User: What chemical problem does this site on a DUF1488 family protein from Pseudomonadota pose for an antibody Fv?

The target sequence is: MNHTQNNNNDFRSHNVTVGKYLISPLVRPADDGHYACSVSIRSGTGSATTDRVVRLTQLFRDRIAATEHAVSEGLAWVGGAVSAPRARA

The starting design is: VH: QVQLVQSGAEVKKPGSSVKVSCKASGGTINDKLVSWVRQAPGQGLEYLGYIYVPIGYINYNEKFKGRVTITADKSTSTAYMELSSLRSEDTAVYYCARSAFPSPLSNDKIEVWGQGTMVTVSS VL: DVVMTQSPLSLPVTLGQPASISCRSSQSLYSSNYNAYLNWFQQRPGQSPRRLIYKVSNRDSGVPDRFSGSGSGTDFTLKISRVEAEDVGVYYCMQQSVFGSTFGQGTKLEIK

Predicted starting complex, target first:
Amino acid sequence: MNHTQNNNNDFRSHNVTVGKYLISPLVRPADDGHYACSVSIRSGTGSATTDRVVRLTQLFRDRIAATEHAVSEGLAWVGGAVSAPRARA
Amino acid sequence: QVQLVQSGAEVKKPGSSVKVSCKASGGTINDKLVSWVRQAPGQGLEYLGYIYVPIGYINYNEKFKGRVTITADKSTSTAYMELSSLRSEDTAVYYCARSAFPSPLSNDKIEVWGQGTMVTVSS
Amino acid sequence: DVVMTQSPLSLPVTLGQPASISCRSSQSLYSSNYNAYLNWFQQRPGQSPRRLIYKVSNRDSGVPDRFSGSGSGTDFTLKISRVEAEDVGVYYCMQQSVFGSTFGQGTKLEIK
């Protein structure tokens, strides 16, 4: 929560910005009081952006736990994408 | 095997700053999470924060209220922790540790710790 | 902030006997075994800490199988099935989160 004006225990916002990436947890109710989650990973600036939504299969009884999971997976995805070997200029 | 080698012991005056380095040998930190932990003499472990090196995402323990700065240099595979406005209570051994970024599917069975850096704050 | 409370703080044990260390969090880390990022560390006298267990029950490489972890929600346990002389040291639990991590206060294991 180092991106909010409130303290880290206030879960009002869990979007995370890292460089050009915006990571947004997407948490929704599922069966029997569980939560399902996805994470949106948006990249780009100005009028052109790209957006990737990763659907996550794990269910959670706690909405905050689902949010933490989604943020963690988004960070891991971005870290993997940046670290992948490939030709770059 | 990967080793983390930390910079040497430091003696500092109150109000000054210290910067501890943590260099990987036999491997890299560039795709890893590097955490910083301290231990005052005779006390338990206290978490300072981490950097997820591939993307530079940093989390700090709020207790330190902007006194701690964590960075990494991928070209030298070295992480740094700087603590400013030093007080006598900051006297501790400072450790770095390298691990995989945590995830539900992570199976990285290896976490490596540096040897520790003693920082003594005295007048 | 999540507070981790260990019990006992001092644990004298006879060689060859089992040992058990409890760790309780001030907030549920999850209501199931999913995504509970609860780790256990050992610090032998004069040495750096060493991770033993990650995500509640997974042993790190090179950790003997006499160490096991369990638990969910707010209550977690580290067990040593047969204590050996090399197990002397201080044991810490830690909750790990992308939003911040906290250690318990430690449990000193001694051979009596």
């Amino acid at each position: 929560m180092n991106h909010t004006q409130n303290n880290n225990n206030d879960f009002r916002s869990h979007n995370v910005t890292v460089g050009k990436y915006l990571i947004s947890p997407l948490v929704r109710p599922a069966d029997d009081g569980h939560y399902a989650c996805s994470v949106s990973i948006r990249s780009g600036t100005g009028s052109a952006t790209t957006d990737r939504v990763v659907r996550l299969t794990q269910l959670f009884r706690d909405r905050i736990a689902a949010t933490e999971h989604a943020v963690s997976e988004g960070l891991a995805w971005v870290g993997g994408a940046v670290s992948a070997p490939r030709a770059r200029a | 095997q990967v080793q983390l080698v930390q910079s040497g012991a430091e003696v500092k005056k109150p109000g000054s700053s210290v910067k501890v380095s943590c260099k990987a040998s036999g491997g890299t930190i560039n795709d890893k999470l590097v955490s910083w932990v301290r231990q005052a003499p005779g006390q338990g472990l206290e978490y300072l924060g981490y950097i997820y090196v591939p993307i530079g995402y940093i989390n700090y323990n709020e207790k330190f209220k902007g006194r701690v700065t964590i960075t990494a240099d991928k070209s030298t595979s070295t992480a740094y922790m700087e603590l400013s406005s030093l007080r006598s209570e900051d006297t501790a051994v400072y450790y770095c540790a390298r691990s995989a970024f945590p995830s539900p599917l992570s199976n990285d069975k290896i976490e490596v710790w540096g040897q520790g850096t003693m920082v003594t704050v005295s007048s | 902030d999540v507070v981790m409370t260990q019990s006992p703080l001092s644990l004298p044990v006879t060689l060859g006997q089992p040992a058990s260390i409890s760790c309780r969090s001030s907030q549920s880390l999850y209501s199931s075994n999913y995504n509970a990022y609860l780790n256990w560390f050992q610090q032998r006298p004069g040495q750096s800490p060493r991770r033993l267990i990650y995500k509640v029950s997974n042993r790190d490489s090179g950790v003997p199988d006499r160490f096991s972890g369990s638990g969910s929600g707010t209550d977690f346990t580290l067990k040593i099935s047969r204590v050996e002389a090399e197990d002397v040291g201080v044991y810490y639990c830690m909750q790990q989160s992308v939003f911040g991590s906290t250690f318990g206060q430690g449990t000193k294991l001694e051979i009596k």

Advisor: The site is largely helical, with adjoining strand and loop residues, and it mixes nonpolar side chains with acidic and other polar ones. A binder has to cover the greasy surface while leaving the polar groups either water or a suitable partner.

All structures and binding outcomes here are computed, and none has experimental support. Numbering is sequential along each chain, and antibody residues are marked heavy or light.

User: What happens with methionine in place of heavy Phe101 and phenylalanine in place of light Tyr34?

Advisor: Predicted binding is reduced. In the starting design, heavy Phe101 rests against target Ser72, Leu75 and Ala76, and light Tyr34 against target Gln58. The candidate has no reliable pose, so its new contacts are unknown. Either the lost ring or the lost hydroxyl could matter, and the starting design remains the current lead.

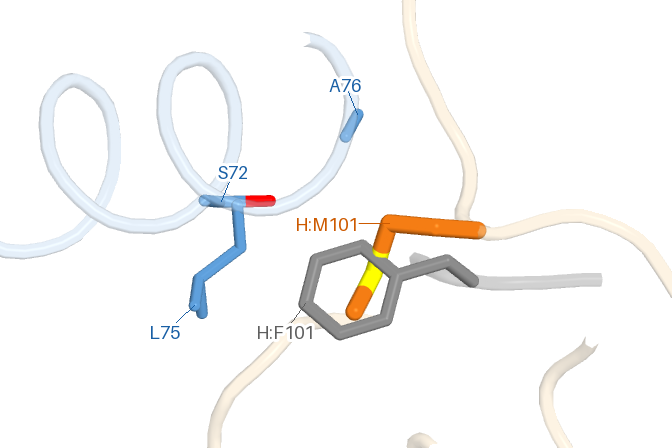
Methionine (orange) in place of heavy Phe101 (gray), with target Ser72, Leu75 and Ala76 in blue. The close-ups each come from a single predicted structure, whose polar contacts are dashed; the text follows the consensus of the predictions, so the two can differ.

User: And isoleucine in place of light Tyr34, alone?

Advisor: Predicted binding is essentially unchanged, and the substitution is not kept. Isoleucine only grazes target Gln58, which suggests that the tyrosine's fuller contact there contributes little.

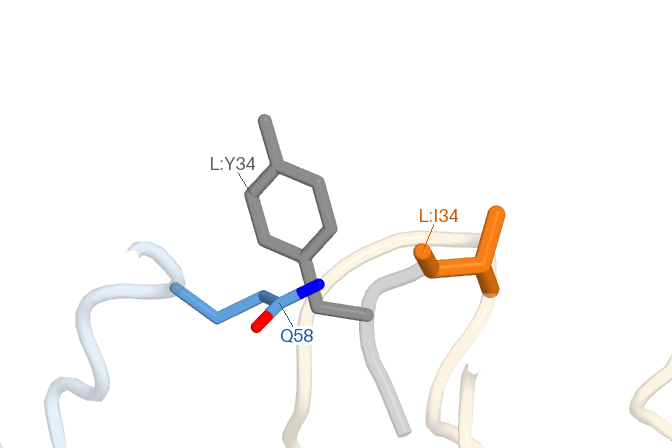
Isoleucine in place of light Tyr34 near target Gln58, with the old binder laid onto the new pose.

User: What about glutamine in place of light Asn35?

Advisor: It is predicted to be tolerated, and the current lead stays. Asparagine hydrogen bonds to target Gln58, whereas the longer amide finds no lasting partner. That bond appears dispensable.

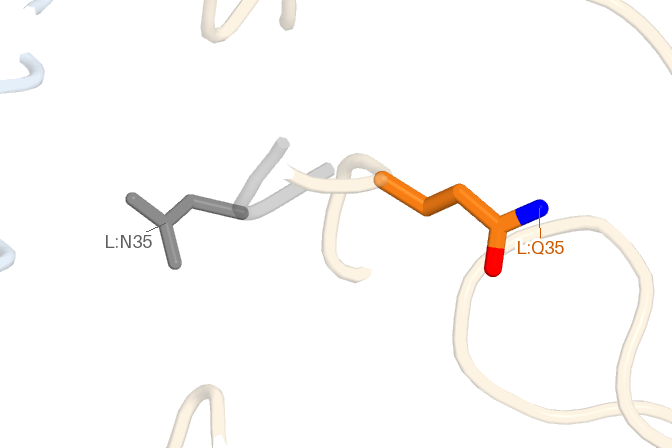
Glutamine in place of light Asn35, with the old binder superimposed on the new pose.

User: How does glutamate in place of heavy Pro104 fare?

Advisor: Predicted binding is improved, and this candidate becomes the current lead. Proline simply lies against target His69 and Glu73. Glutamate keeps the His69 contact, adds a hydrogen bond to it, and makes a backbone hydrogen bond with Glu73. Proline has no backbone NH to donate, so removing it may be part of the benefit. The new bonds seem to outweigh having a negative charge near Glu73.

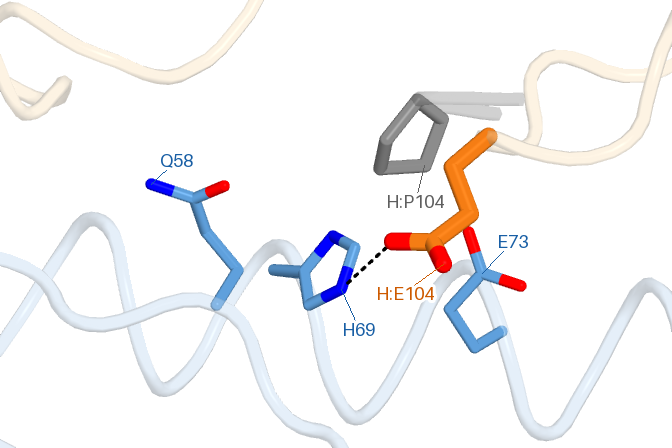
Glutamate in place of heavy Pro104, with target Gln58, His69 and Glu73.

User: What about tryptophan in place of heavy Ile55, with threonine in place of heavy Glu104?

Advisor: The pair is predicted to be severely damaging and is dropped. Heavy Ile55 fits against a nonpolar patch of target Val18, Leu75, Val78 and Val82. Tryptophan may be too bulky there, and threonine may be too short to reach target His69. With no dependable model of the complex, neither explanation can be singled out.

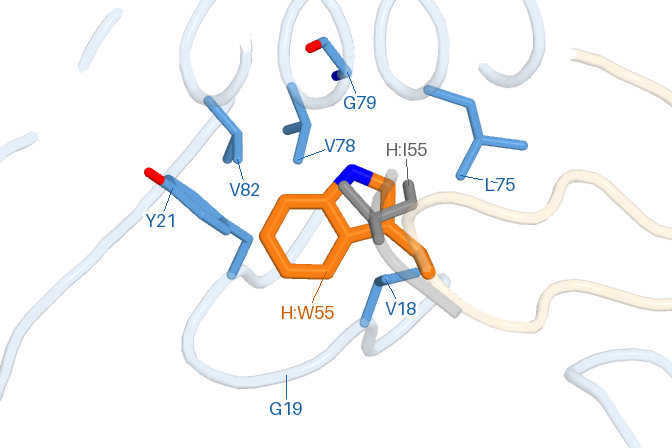
Tryptophan in place of heavy Ile55, with target residues including Val18, Leu75, Val78 and Val82.

User: And lysine in place of heavy Ser103, with phenylalanine in place of light Val98?

Advisor: The predicted effect is negative, so neither is kept. Serine only brushes target Glu73 and Ala76, while lysine forms a salt bridge with Glu73. Valine contacts target Val71, Ser72 and Leu75; phenylalanine trades Ser72 for Val16 and adds a backbone hydrogen bond to target Glu68. These contacts look attractive and do not explain the loss. The pose shifts, however, so the larger side chains may disturb the overall fit.

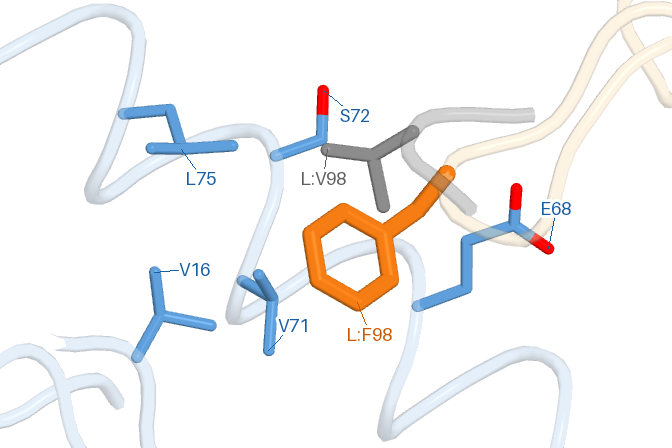
Phenylalanine in place of light Val98, with target Val16, Glu68, Val71, Ser72 and Leu75.

User: What follows from serine in place of heavy Tyr57 and asparagine in place of light Leu29?

Advisor: Predicted binding is greatly reduced, and the current lead stands. Heavy Tyr57 covers target Val16 and Leu75, while light Leu29 has no consistent contact. The candidate cannot be placed with confidence. Losing the ring's nonpolar cover is a plausible cause, though the pairing leaves that unproven.

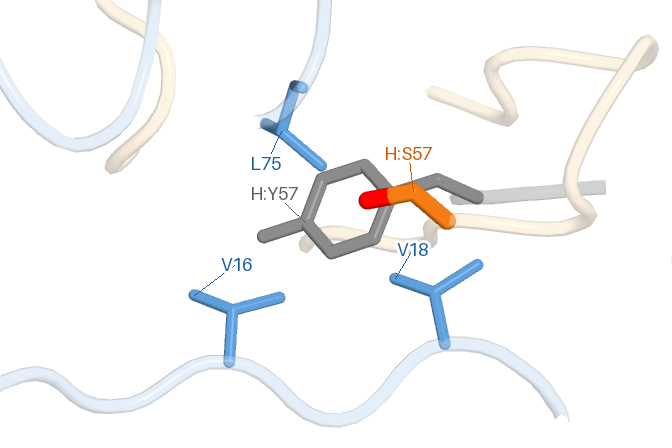
Serine in place of heavy Tyr57, with target Val16, Val18 and Leu75.

User: What does methionine in place of heavy Ile55 do?

Advisor: It is predicted to impair binding, so isoleucine stays. Methionine retains target Val18 and Val78 and reaches Tyr21 and Gly79, but gives up Leu75 and Val82. Heavy Tyr52 picks up target Leu75 without making good the loss. Nonpolar character alone seems insufficient, and the patch may prefer a compact, branched shape to a flexible chain.

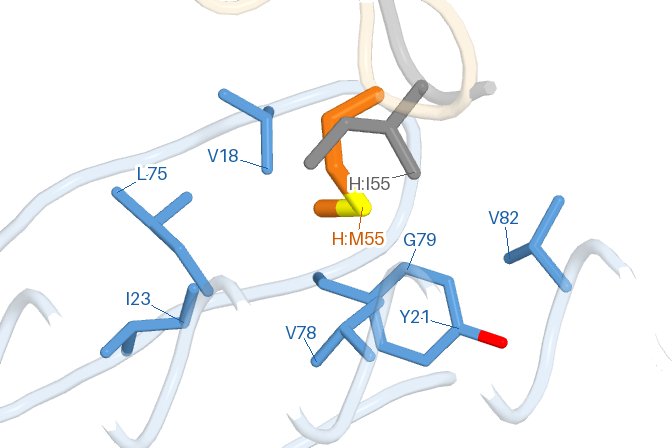
Methionine in place of heavy Ile55, with target residues including Val18, Tyr21, Leu75, Val78 and Val82.

User: And glutamine in place of heavy Tyr52?

Advisor: This candidate is far inferior by the score and is set aside. The tyrosine lies on target Gly79, and no trustworthy pose emerges for glutamine. Glycine leaves the helix backbone exposed, and a flat ring probably covers that surface better than a flexible amide.

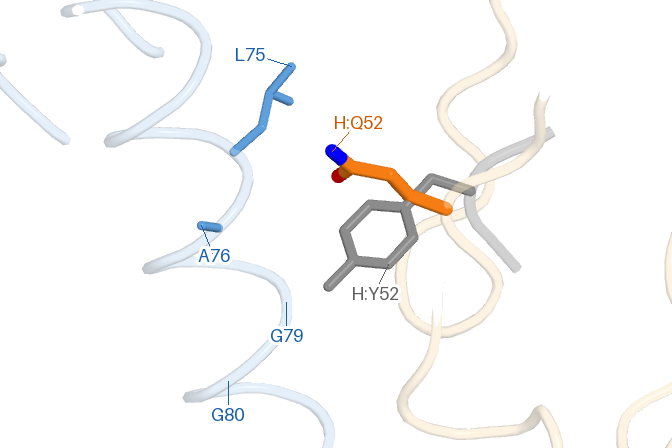
Glutamine in place of heavy Tyr52, with target Leu75, Ala76, Gly79 and Gly80.

User: How about aspartate in place of light Leu29?

Advisor: The predicted effect is about neutral, and the current lead is retained. Leucine has no stable target contact, and aspartate only skims target Asp62. The pose moves, letting light Tyr34 meet target Ala65 and hydrogen bond to Glu68, but these additions bring no clear net gain.

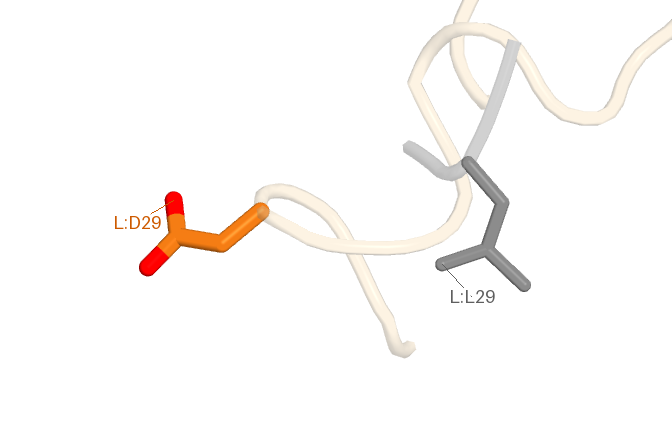
Aspartate in place of light Leu29, with the old binder overlaid on the new pose.

User: And arginine in place of light Ser28?

Advisor: Predicted binding is about the same, so serine stays. It lightly touches target Asp62, whereas arginine holds no persistent contact, and light Tyr30 gains one with target Ala65. An opposite charge nearby does not guarantee a salt bridge.

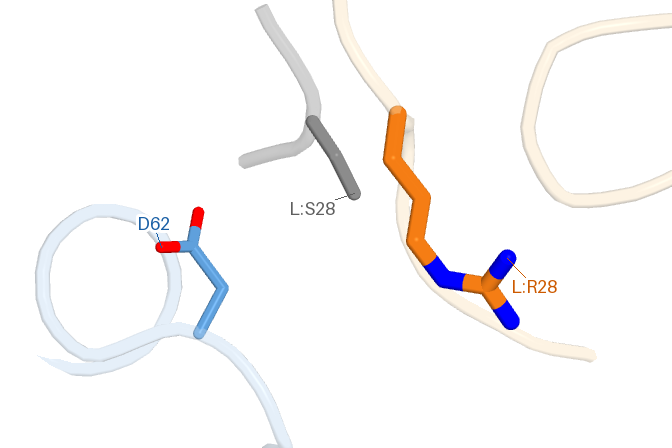
Arginine in place of light Ser28, with target Asp62.

User: What about glycine in place of light Leu29?

Advisor: It is predicted to be advantageous and joins heavy Glu104 in the current lead. Where leucine makes no regular contact, glycine comes just within reach of target Arg61, Asp62 and Ala65. Such faint contacts hardly explain the gain. Glycine's small size or backbone freedom may let the loop settle in a way that leucine and aspartate do not.

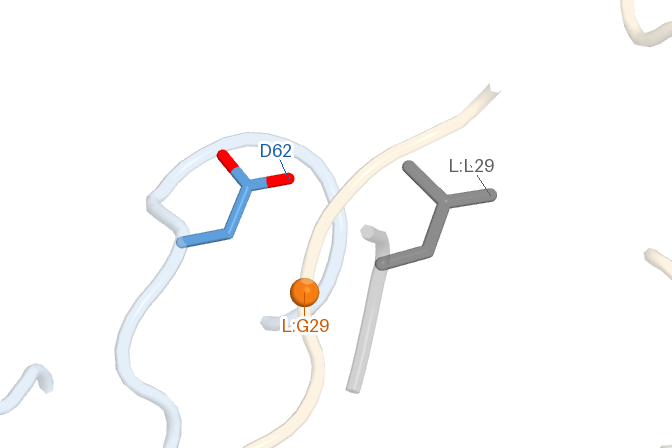
Glycine in place of light Leu29 near target Asp62, with the old binder laid onto the new pose.

User: What happens with phenylalanine in place of heavy Tyr57?

Advisor: Predicted binding is effectively unchanged, and tyrosine is kept. The ring still covers target Val16 and Leu75, although contact with Val18 goes, as does a hydrogen bond from light Ser31 to the backbone of target Leu59. The tyrosine hydroxyl seems to add little.

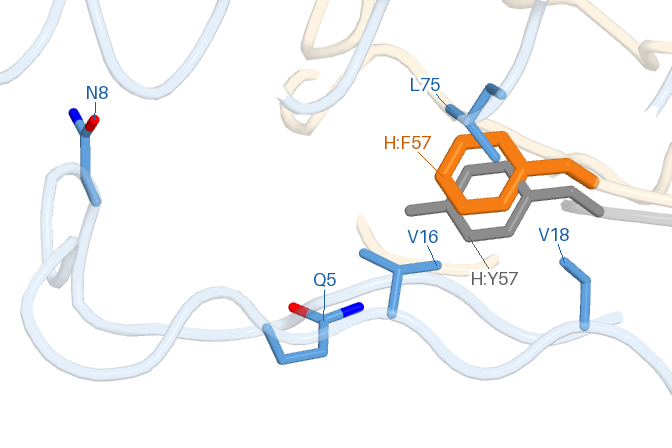
Phenylalanine in place of heavy Tyr57, with target residues including Val16, Val18 and Leu75.

User: And valine in place of heavy Pro54, with phenylalanine in place of light Asn35?

Advisor: The predicted effect is positive, and both enter the current lead. Valine keeps proline's contact with target Gly79 and extends to Val82. Light Asn35 has no steady partner by this stage, and phenylalanine just reaches target Gln58. The bond from light Ser31 to target Leu59 is lost here too. Added nonpolar coverage could explain the gain, but neither substitution is tested alone.

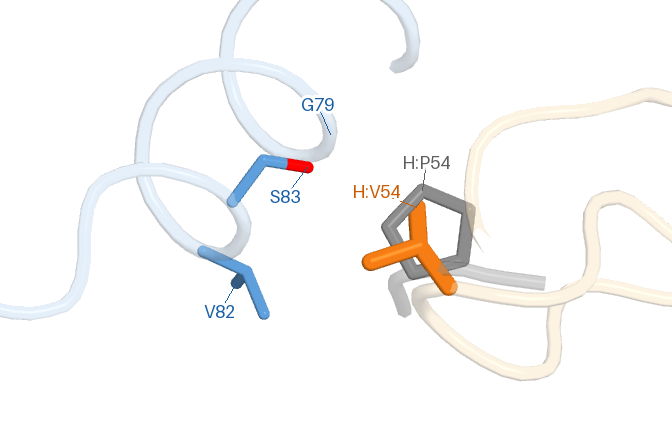
Valine in place of heavy Pro54, with target Gly79, Val82 and Ser83.

User: What about glutamine in place of heavy Glu104, with arginine in place of light Ser97?

Advisor: The pair is predicted to improve binding, and both are carried forward. Glutamine loses the contact with target His69 but keeps the backbone hydrogen bond to Glu73 and removes the like charge beside it. Light Ser97 by now only grazes target Glu68, whereas arginine forms a salt bridge with it. Both changes plausibly suit this acidic stretch of helix, though their shares cannot be separated.

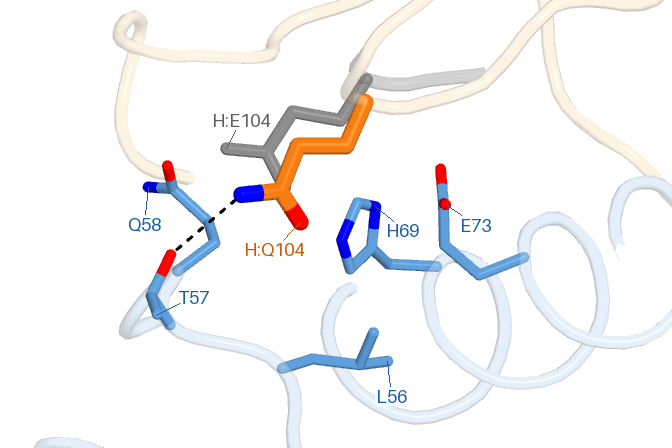
Glutamine in place of heavy Glu104, with target residues including Gln58, His69 and Glu73.

User: And histidine in place of heavy Tyr57, with leucine in place of light Tyr34?

Advisor: Predicted binding is reduced, and neither is adopted. Heavy Tyr57 spans target Val16, Val18 and Leu75, while histidine reaches only Leu75. Leucine exchanges a marginal contact with target Gln58 for packing against Ala65. New contacts from heavy Gln104 to target His69 and light Tyr30 to target Ile64 do not compensate. Since isoleucine is tolerated at light position 34, the smaller, more polar histidine is the likelier cause, though it is not isolated.

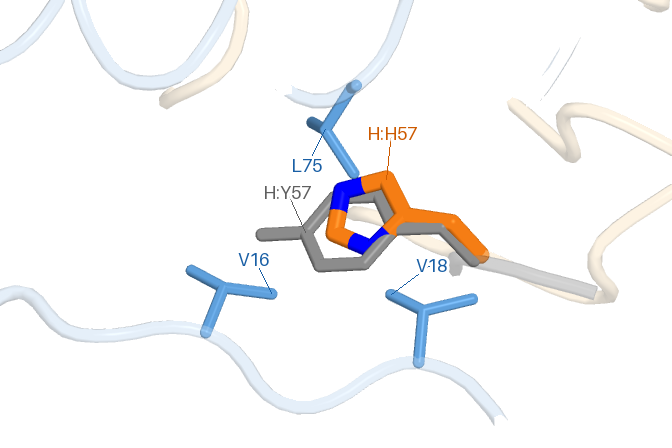
Histidine in place of heavy Tyr57, with target Val16, Val18 and Leu75.

User: Which design comes out best overall?

Advisor: The best carries heavy Val54 and Gln104 with light Gly29, Phe35 and Arg97. Its predicted binding is greatly improved over the start, and its interface is modelled with confidence.

Its sequence is: VH: QVQLVQSGAEVKKPGSSVKVSCKASGGTINDKLVSWVRQAPGQGLEYLGYIYVVIGYINYNEKFKGRVTITADKSTSTAYMELSSLRSEDTAVYYCARSAFPSQLSNDKIEVWGQGTMVTVSS VL: DVVMTQSPLSLPVTLGQPASISCRSSQSGYSSNYFAYLNWFQQRPGQSPRRLIYKVSNRDSGVPDRFSGSGSGTDFTLKISRVEAEDVGVYYCMQQRVFGSTFGQGTKLEIK

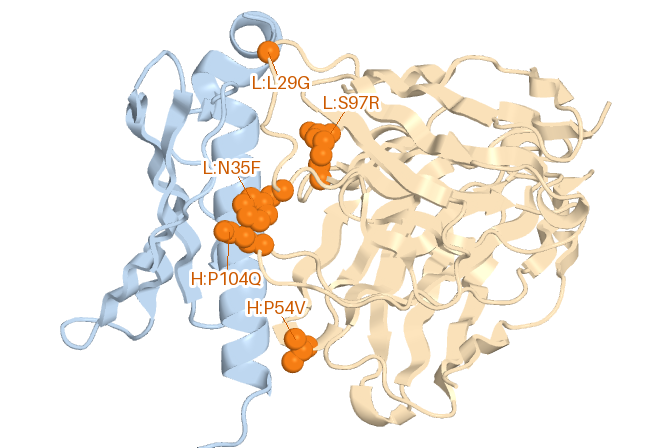
The final complex, with the target pale blue, the binder pale orange and the side chains that differ from the start as orange spheres.

User: What does this target want from a binder?

Advisor: The predictions favor closely fitted cover of its nonpolar surface: branched heavy Ile55 against target Val18, Leu75, Val78 and Val82, aromatic heavy Tyr52 over target Gly79, and tyrosine or phenylalanine at heavy position 57 over target Val16 and Leu75. Heavy Phe101 and light Val98 and Phe99 continue that cover along the helix, though their individual importance is untested. Heavy Val54 and light Phe35 are favored as a pair.

Around the acidic residues, the predictions favor a backbone hydrogen bond from neutral heavy Gln104 to target Glu73, together with a salt bridge from light Arg97 to target Glu68. At the edge, they favor glycine at light position 29.

They argue against methionine at heavy position 55 and glutamine at heavy position 52. From paired substitutions, and so less certainly, they also discourage tryptophan at heavy position 55, serine or histidine at heavy position 57, loss of the heavy Phe101 ring, and enlarging heavy Ser103 and light Val98 together.